# Editing a minibinder against a bacterial NIPSNAP domain-containing protein

The target is a bacterial NIPSNAP domain-containing protein.

Target sequence: MEDRISAGLYLEMTKLSPAEYAKQRVAEVLALAEVERASWWQNQRPNRKEFPRRLPEFTTLGVYEVGPAFKAPEPPSDVTGHHFHHYPRPGQGNLSGKPTLGLELVLVSPKTPEGAQALRDWADFVHIRQIAAASVPGFTMITPYENVTGGEPRFMHFYEMDTEDAEGAFQRMVPETQKRIGNSGKLWDEWFGHEQLVIDYVNTFARVGEAWSRESGR

Starting binder: SKLTLEEFLDVLEELMNKKKYGRAATFISENKEDMDQEFKDKGRDFLLEKFGDQSNVHTVAFPD

Modelled complex:
Amino acid sequence: MEDRISAGLYLEMTKLSPAEYAKQRVAEVLALAEVERASWWQNQRPNRKEFPRRLPEFTTLGVYEVGPAFKAPEPPSDVTGHHFHHYPRPGQGNLSGKPTLGLELVLVSPKTPEGAQALRDWADFVHIRQIAAASVPGFTMITPYENVTGGEPRFMHFYEMDTEDAEGAFQRMVPETQKRIGNSGKLWDEWFGHEQLVIDYVNTFARVGEAWSRESGR
Amino acid sequence: SKLTLEEFLDVLEELMNKKKYGRAATFISENKEDMDQEFKDKGRDFLLEKFGDQSNVHTVAFPD
Repeated sequence: MEDRISAGLYLEMTKLSPAEYAKQRVAEVLALAEVERASWWQNQRPNRKEFPRRLPEFTTLGVYEVGPAFKAPEPPSDVTGHHFHHYPRPGQGNLSGKPTLGLELVLVSPKTPEGAQALRDWADFVHIRQIAAASVPGFTMITPYENVTGGEPRFMHFYEMDTEDAEGAFQRMVPETQKRIGNSGKLWDEWFGHEQLVIDYVNTFARVGEAWSRESGR
Repeated sequence: SKLTLEEFLDVLEELMNKKKYGRAATFISENKEDMDQEFKDKGRDFLLEKFGDQSNVHTVAFPD
């Protein structure tokens, strides 16, 4: 995943190892219409305890860059798929010119349908804004996406990193943001949460491999 | 002595109910050096059970 914003991302989640997933599934998805690029990633903290487990934990993340006409397939029983379109707000961060080697995957939903816009605004103008402005070492671009169904998980925030030590980069996020905005007061309270925030899933991943469709030619 | 688990959770609950999420994170950070692992585990489980869907406080609470 180089320094660009895709029109859509199709995500696959599985307990297969990265090697097994690549052997069994990647070529099949990459051959589908509208799929431009695949990458597959190793979960760095499969036993992470500090976030809610609204989605089952998994070992391997498959990331597929897809065009606007992509139709998500019915996945095999040992794979869960989620299709997201780019949310029409800019990504935030600082491009490094280096390849994306790490990810933080963040899935969040509003507590009520009426709160979706408030959650989106908080994420873009308060939470992500301060992270991006802190220039956390290893972070490059944070891009918002929305589930094509309008259902849960409603939003995906795709944190790209130019290091394979994604967990190490993730662990710097709070300290670096604290240096910027302090550890008390209204902004610190507002940055840490929002009444509409429901956390569906958070974890870090390191890239194992990538492949391009024959027709993408990029 | 330091705060008991019960006293700690009472303060934490009050801060979370008032939506003082950053203050809750600071409170946890100020006290975690005095917590053994069982205390930390129970604090994390409390947050997840009662407030797990409302904030990023979990990110600082109990691992580093």

Every structure here, and every verdict on whether an edit helps, harms or preserves binding, is computed rather than measured.

## Round 1: G52->V

The G52->V variant's predicted affinity sinks below that of the starting binder, which remains the working design. Binder G52 sits in a loop and only grazes target P52. With valine, the complex cannot be modelled reliably, so contacts offer no explanation. A side chain that branches next to the backbone may suit this loop's shape poorly.

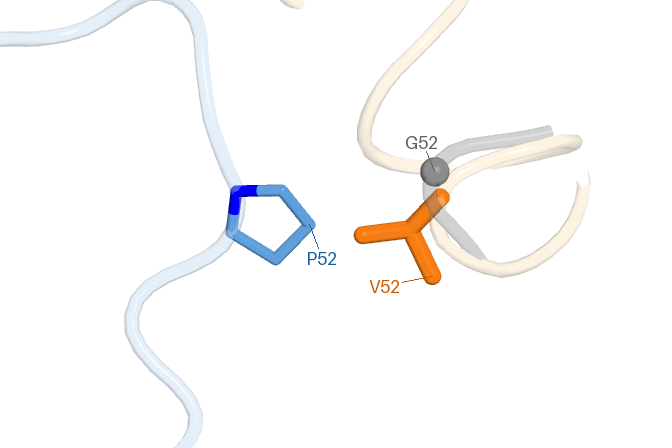
G52->V near target P52, with the old side chain gray, the new one orange and target residues blue. Only one of the repeated predictions is pictured each time, with dashes for its possible hydrogen bonds; only those that persist from model to model count as bonds in the text.

## Round 2: S55->P

With S55->P in place, the binder is expected to hold the target more loosely, so serine stays. This loop residue lightly brushes target F192, G193, L197 and I199, while the variant has no dependable placement. Proline restricts the backbone and removes its amide hydrogen, which may disturb a loop lying so close to the target.

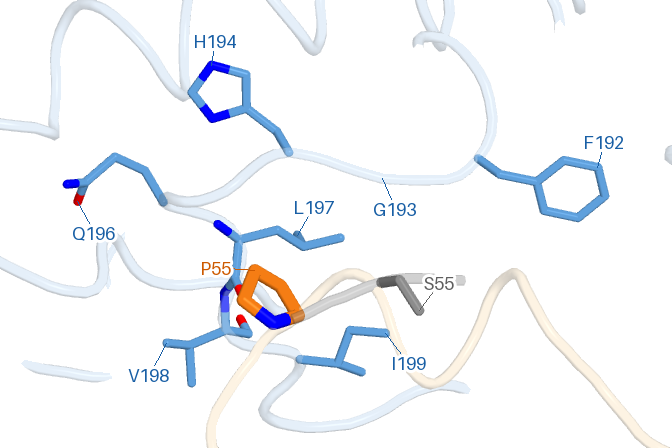
S55->P laid onto the earlier pose, near target F192, G193, L197 and I199.

## Round 3: R23->V

Consider R23->V. Predicted affinity is lowered, and the edit is dropped. R23, in the binder's second helix, makes a backbone hydrogen bond to target D189. How the variant would sit is uncertain, but valine favors helices less than arginine does and may unsettle that backbone.

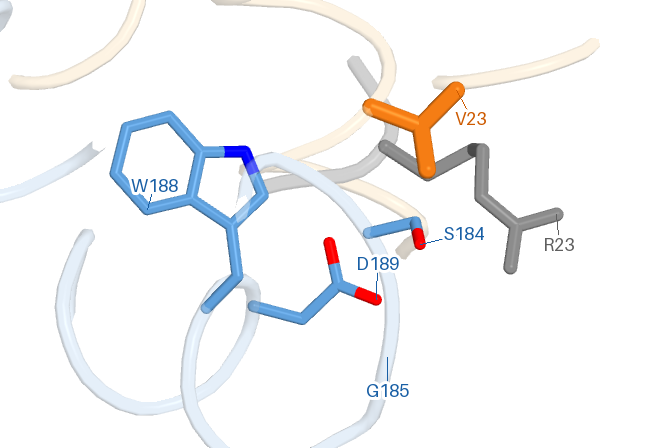
R23->V beside target S184, W188 and D189.

## Round 4: D64->N

The computed effect of D64->N on binding is neutral. The binder's last residue has no consistent target contact as aspartate, whereas the uncharged asparagine rests against target K49. A contact at the chain's end apparently adds little, and the working design keeps D64.

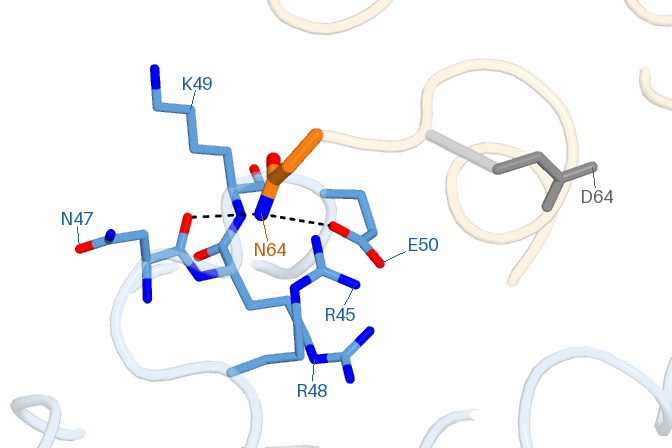
D64->N near target R45, K49 and E50, with the old binder laid onto the new pose.

## Round 5: G52->L

The G52->L variant's predicted affinity falls far below that of the working design, and glycine is retained. The loop's faint contact with target P52 gives way to a complex too uncertain to interpret. Together with valine, leucine suggests that simply adding hydrophobic bulk here does not help.

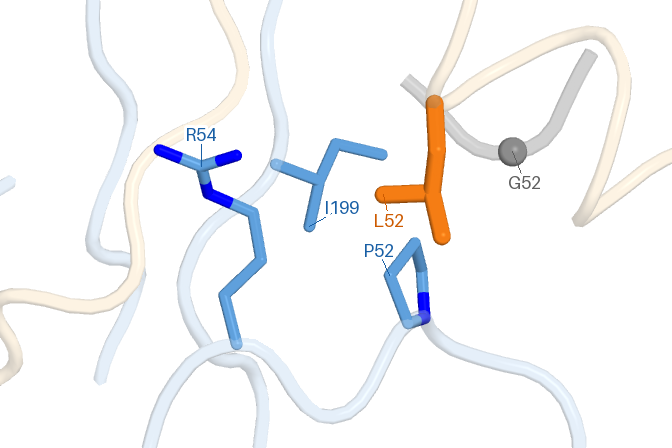
G52->L laid onto the earlier pose, near target P52, R54 and I199.

## Round 6: L48->I

Once L48->I is made, the binder is predicted to bind much as before. Leucine, in the binder's third helix, lies against target F51 and P52. Isoleucine keeps only the P52 contact, while binder R23 gains a salt bridge to target D189. These shifts may offset each other, and the edit is not carried forward.

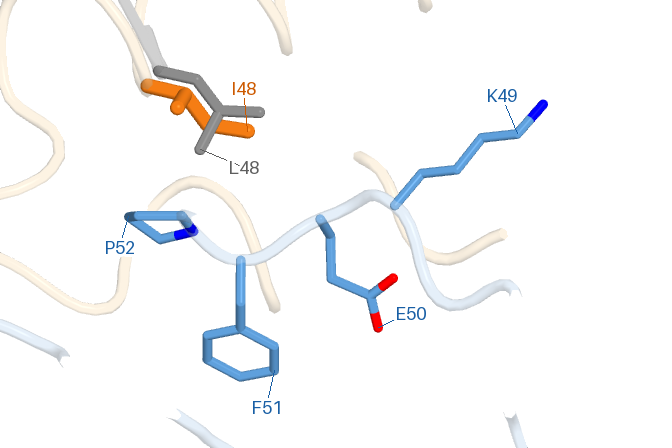
L48->I beside target F51 and P52.

## Round 7: D53->E

Take D53->E. Modelled affinity is essentially unchanged, so aspartate stays. In the binder's loop, D53 forms a salt bridge with target R54 and meets target V198 through packing and a backbone hydrogen bond. The longer glutamate keeps these, adding packing against target P52 and R54 and a backbone bond to target I199. More contacts need not mean better predicted binding.

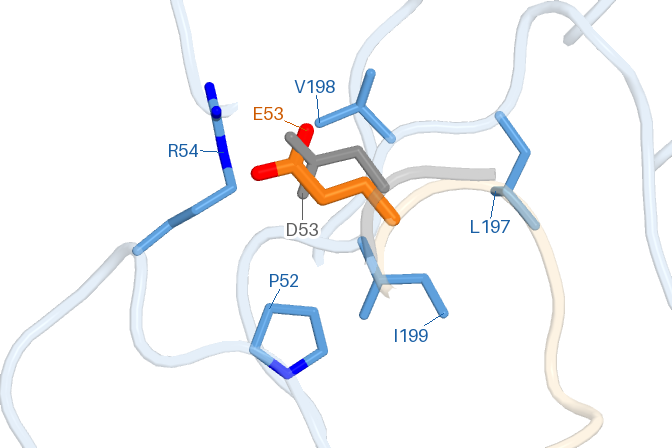
D53->E among target P52, R54, V198 and I199.

## Round 8: L48->M

The predicted effect of L48->M on binding is negative, and leucine is kept. The variant finds no trustworthy position on the target. Methionine is hydrophobic too, but it is unbranched and more flexible, so it may fit beside target F51 and P52 less snugly than leucine or isoleucine.

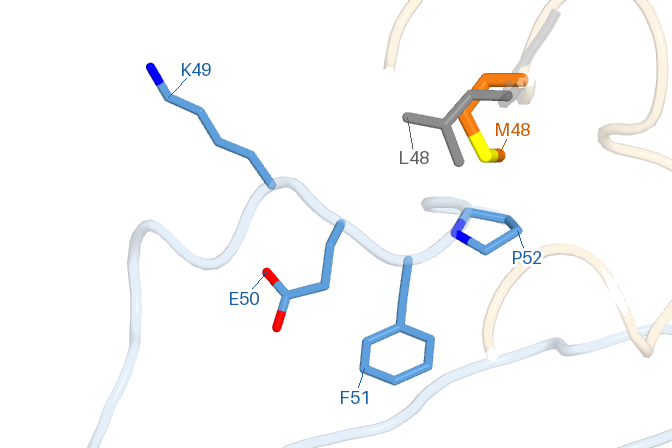
L48->M laid onto the earlier pose, beside target F51 and P52.

## Round 9: A25->L

The A25->L variant's computed affinity drops far below the working design's, and the edit is discarded. Alanine in the binder's second helix sits against target F192. The leucine complex is too uncertain to read, but a plausible inference is that this spot has room for a methyl group and little more.

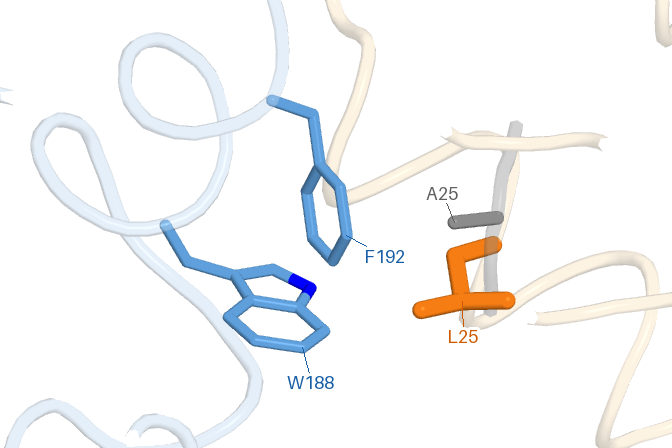
A25->L beside target W188 and F192.

## Round 10: G22->K

With G22->K, the binder is predicted to bind much more loosely, so glycine remains. G22, also in the second helix, hydrogen-bonds through its backbone to target W188 and D189. No reliable arrangement emerges for lysine. Having no side chain probably lets glycine bring the helix close enough to make those bonds.

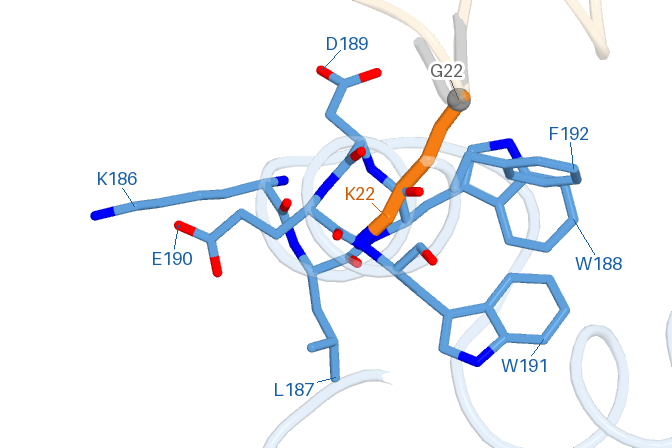
G22->K laid onto the earlier pose, near target W188, D189 and F192.

## Round 11: H58->K

Consider H58->K. Predicted affinity is neither clearly raised nor lowered. Both residues lean on target E50 from the binder's loop, and lysine's positive charge yields no salt bridge there. Elsewhere, binder D53 loses its bridge to target R54. The working design keeps histidine.

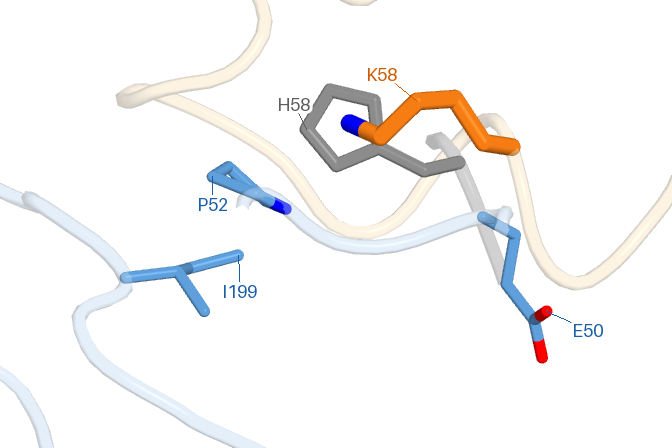
H58->K near target E50, P52 and I199.

## Round 12: N56->Y

The modelled effect of N56->Y on binding is positive, and this variant becomes the working design. Asparagine at this loop position shares a backbone hydrogen bond with target F192. Tyrosine preserves it and also nestles against target F51, W122, H127, L197 and I199.

A large ring suits these aromatic and aliphatic neighbors, and burying their surface probably explains the gain. Meanwhile, binder R23 gains a salt bridge with target D189, and binder D53 loses its bridge with target R54.

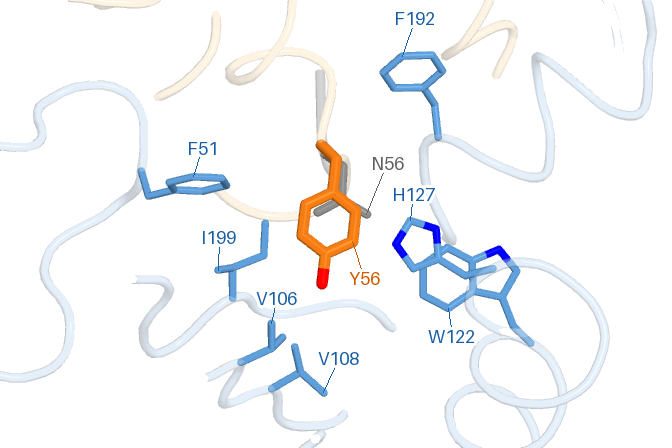
N56->Y among target F51, W122, H127, F192 and I199.

## Round 13: K19->A

The K19->A variant's predicted affinity sinks below that of the new working design, so lysine stays. Binder K19 reaches from a loop to form a salt bridge with target E195, whereas alanine merely skims target D189. Losing the charge pair seems to outweigh two gains: binder D53 recovers its bridge to target R54, and binder Y56 packs against target F192.

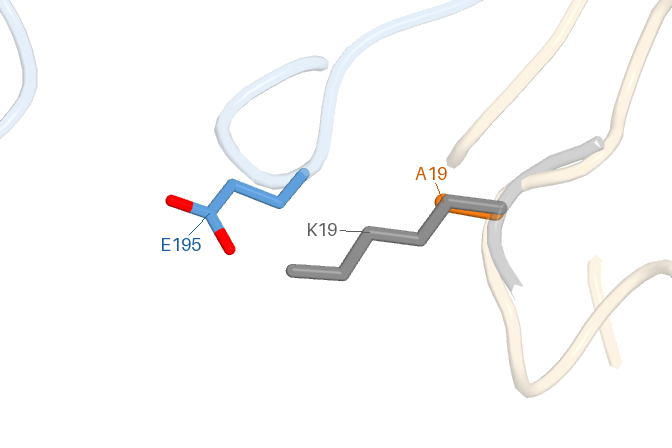
K19->A beside target E195.

## Round 14: R23->S

After R23->S, the binder is expected to bind about as before, and the edit is set aside. Arginine now touches target S184 and makes both a salt bridge and a backbone hydrogen bond with target D189. Serine loses the S184 contact, keeps the backbone bond and replaces the bridge with a hydrogen bond. Given valine's result on the earlier design, a polar partner for D189 may matter more than charge.

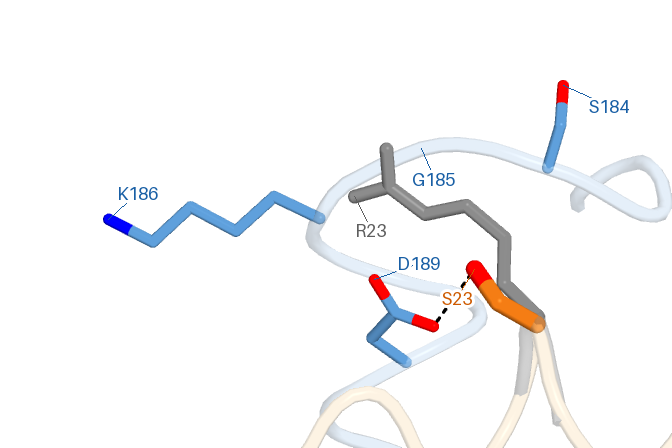
R23->S near target S184 and D189.

## Round 15: Q54->H

Take Q54->H. Computed affinity stays about level, and glutamine is retained. Either residue links the binder's loop to target H194 by a hydrogen bond between backbones, and histidine adds contact with target E195. The backbone appears to do most of the work here.

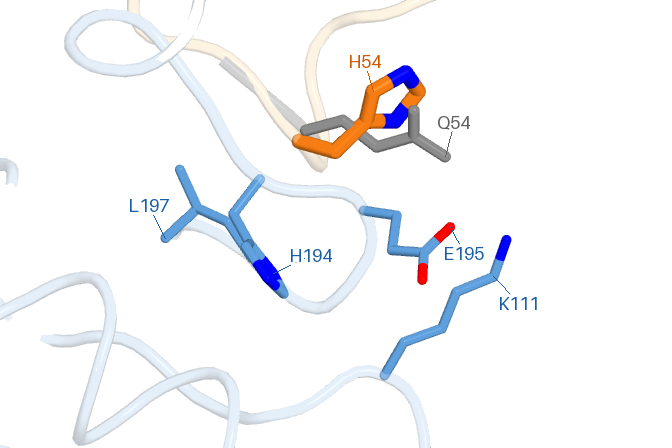
Q54->H near target H194, E195 and L197.

## Round 16: G52->P

The predicted effect of G52->P on binding is strongly positive, and it joins N56->Y in the working design. Glycine has no steady target contact at this stage, and the new proline only brushes the target's own P52 and R54.

The larger changes are next door. Binder D53 regains its salt bridge to target R54, and binder Q54 gains packing against target E195 and a backbone bond with target L197. Binder K20 loses contact with target D189, and binder Y56 and T59 with target F51. Proline's ring may hold the loop in a favorable shape, a constraint that valine and leucine cannot supply.

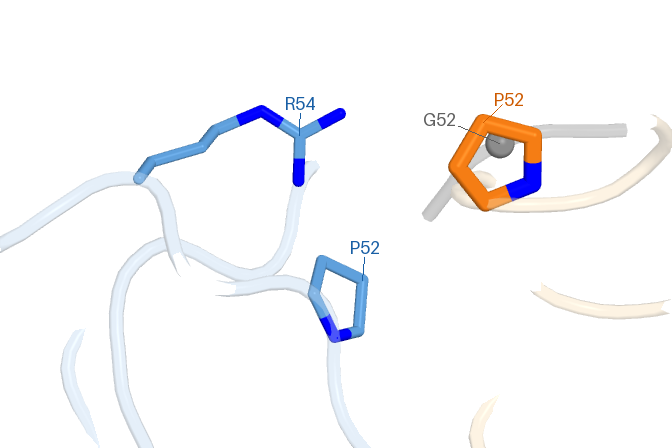
Binder G52->P beside target P52 and R54.

## Round 17: R44->K

The R44->K variant's predicted affinity falls far below the working design's, so arginine stays. From the third helix, R44 lies against target K49 and E50, despite sharing K49's positive charge. Lysine scarcely reaches either, and binder R23 and H58 lose contact with target S184 and P52, respectively. Since the charge is unchanged, arginine's length and broad, flat tip are probably what count.

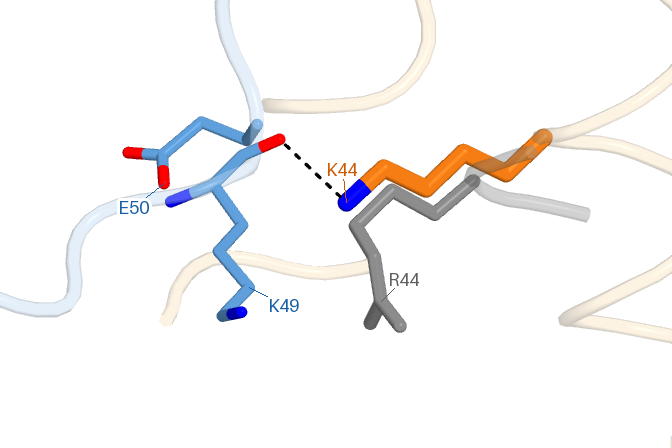
R44->K beside target K49 and E50.

## Round 18: L48->D

With L48->D, the binder is predicted to hold the target far more loosely, and the edit is rejected. Aspartate gives up leucine's packing against target F51 and P52. Binder R44 also loses its packing with target K49 and E50, as does binder R23 with target S184. New contacts from binder K19, K20 and Y21 do not compensate. A short, charged side chain is probably a poor match for this nonpolar patch.

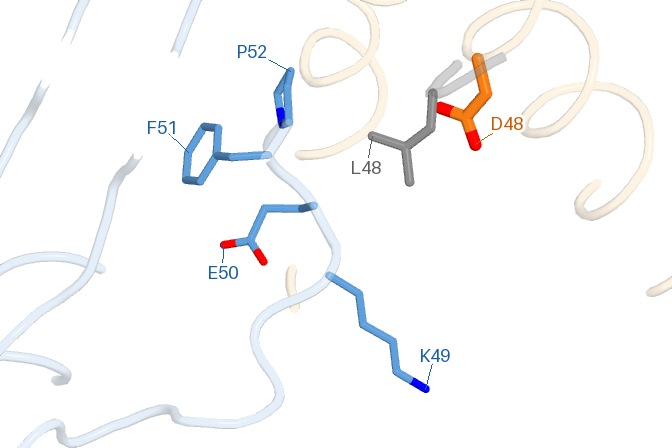
L48->D near target K49, E50, F51 and P52.

## The final design

The best design carries G52->P and N56->Y, and its predicted binding is far better than the starting binder's.

Final sequence: SKLTLEEFLDVLEELMNKKKYGRAATFISENKEDMDQEFKDKGRDFLLEKFPDQSYVHTVAFPD

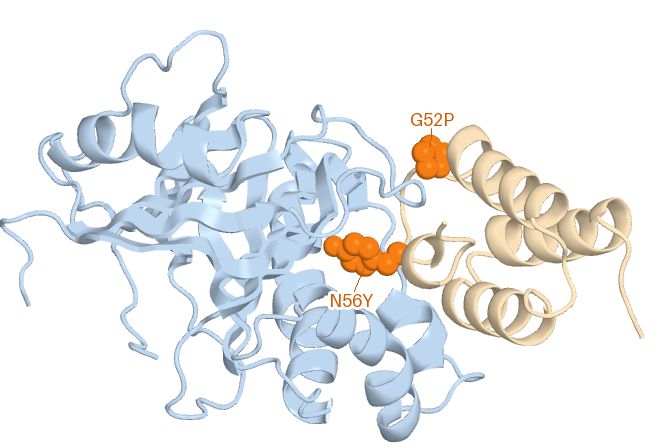
The whole final complex, with the target pale blue, the binder pale orange and the side chains from G52->P and N56->Y as orange spheres.

## What this target wants from a binder

The predictions favor a binder loop with proline at 52 and tyrosine at 56, the latter set against target W122, H127, L197 and I199. Between them, an acidic residue at 53 pairs with target R54, and the backbone at 54 bonds to target H194 and L197. Proline's benefit depends on position, since it is disfavored at 55, and valine and leucine are poor choices at 52.

In the binder's second helix, the predictions favor glycine at 22 and alanine at 25 over larger residues against target W188, D189 and F192. Position 23 accepts arginine or serine facing target D189, while valine fares worse. Nearby, lysine is preferred to alanine at 19, although its salt bridge is absent from the final model. Binder Y21, T26, T59 and V60 also contact the target, but their preferences are untested.

In the third helix, the predictions favor arginine at 44 against target K49 and E50, and leucine or isoleucine at 48 by target P52. They argue against aspartate at 48, and even against the seemingly conservative choices of methionine there and lysine at 44.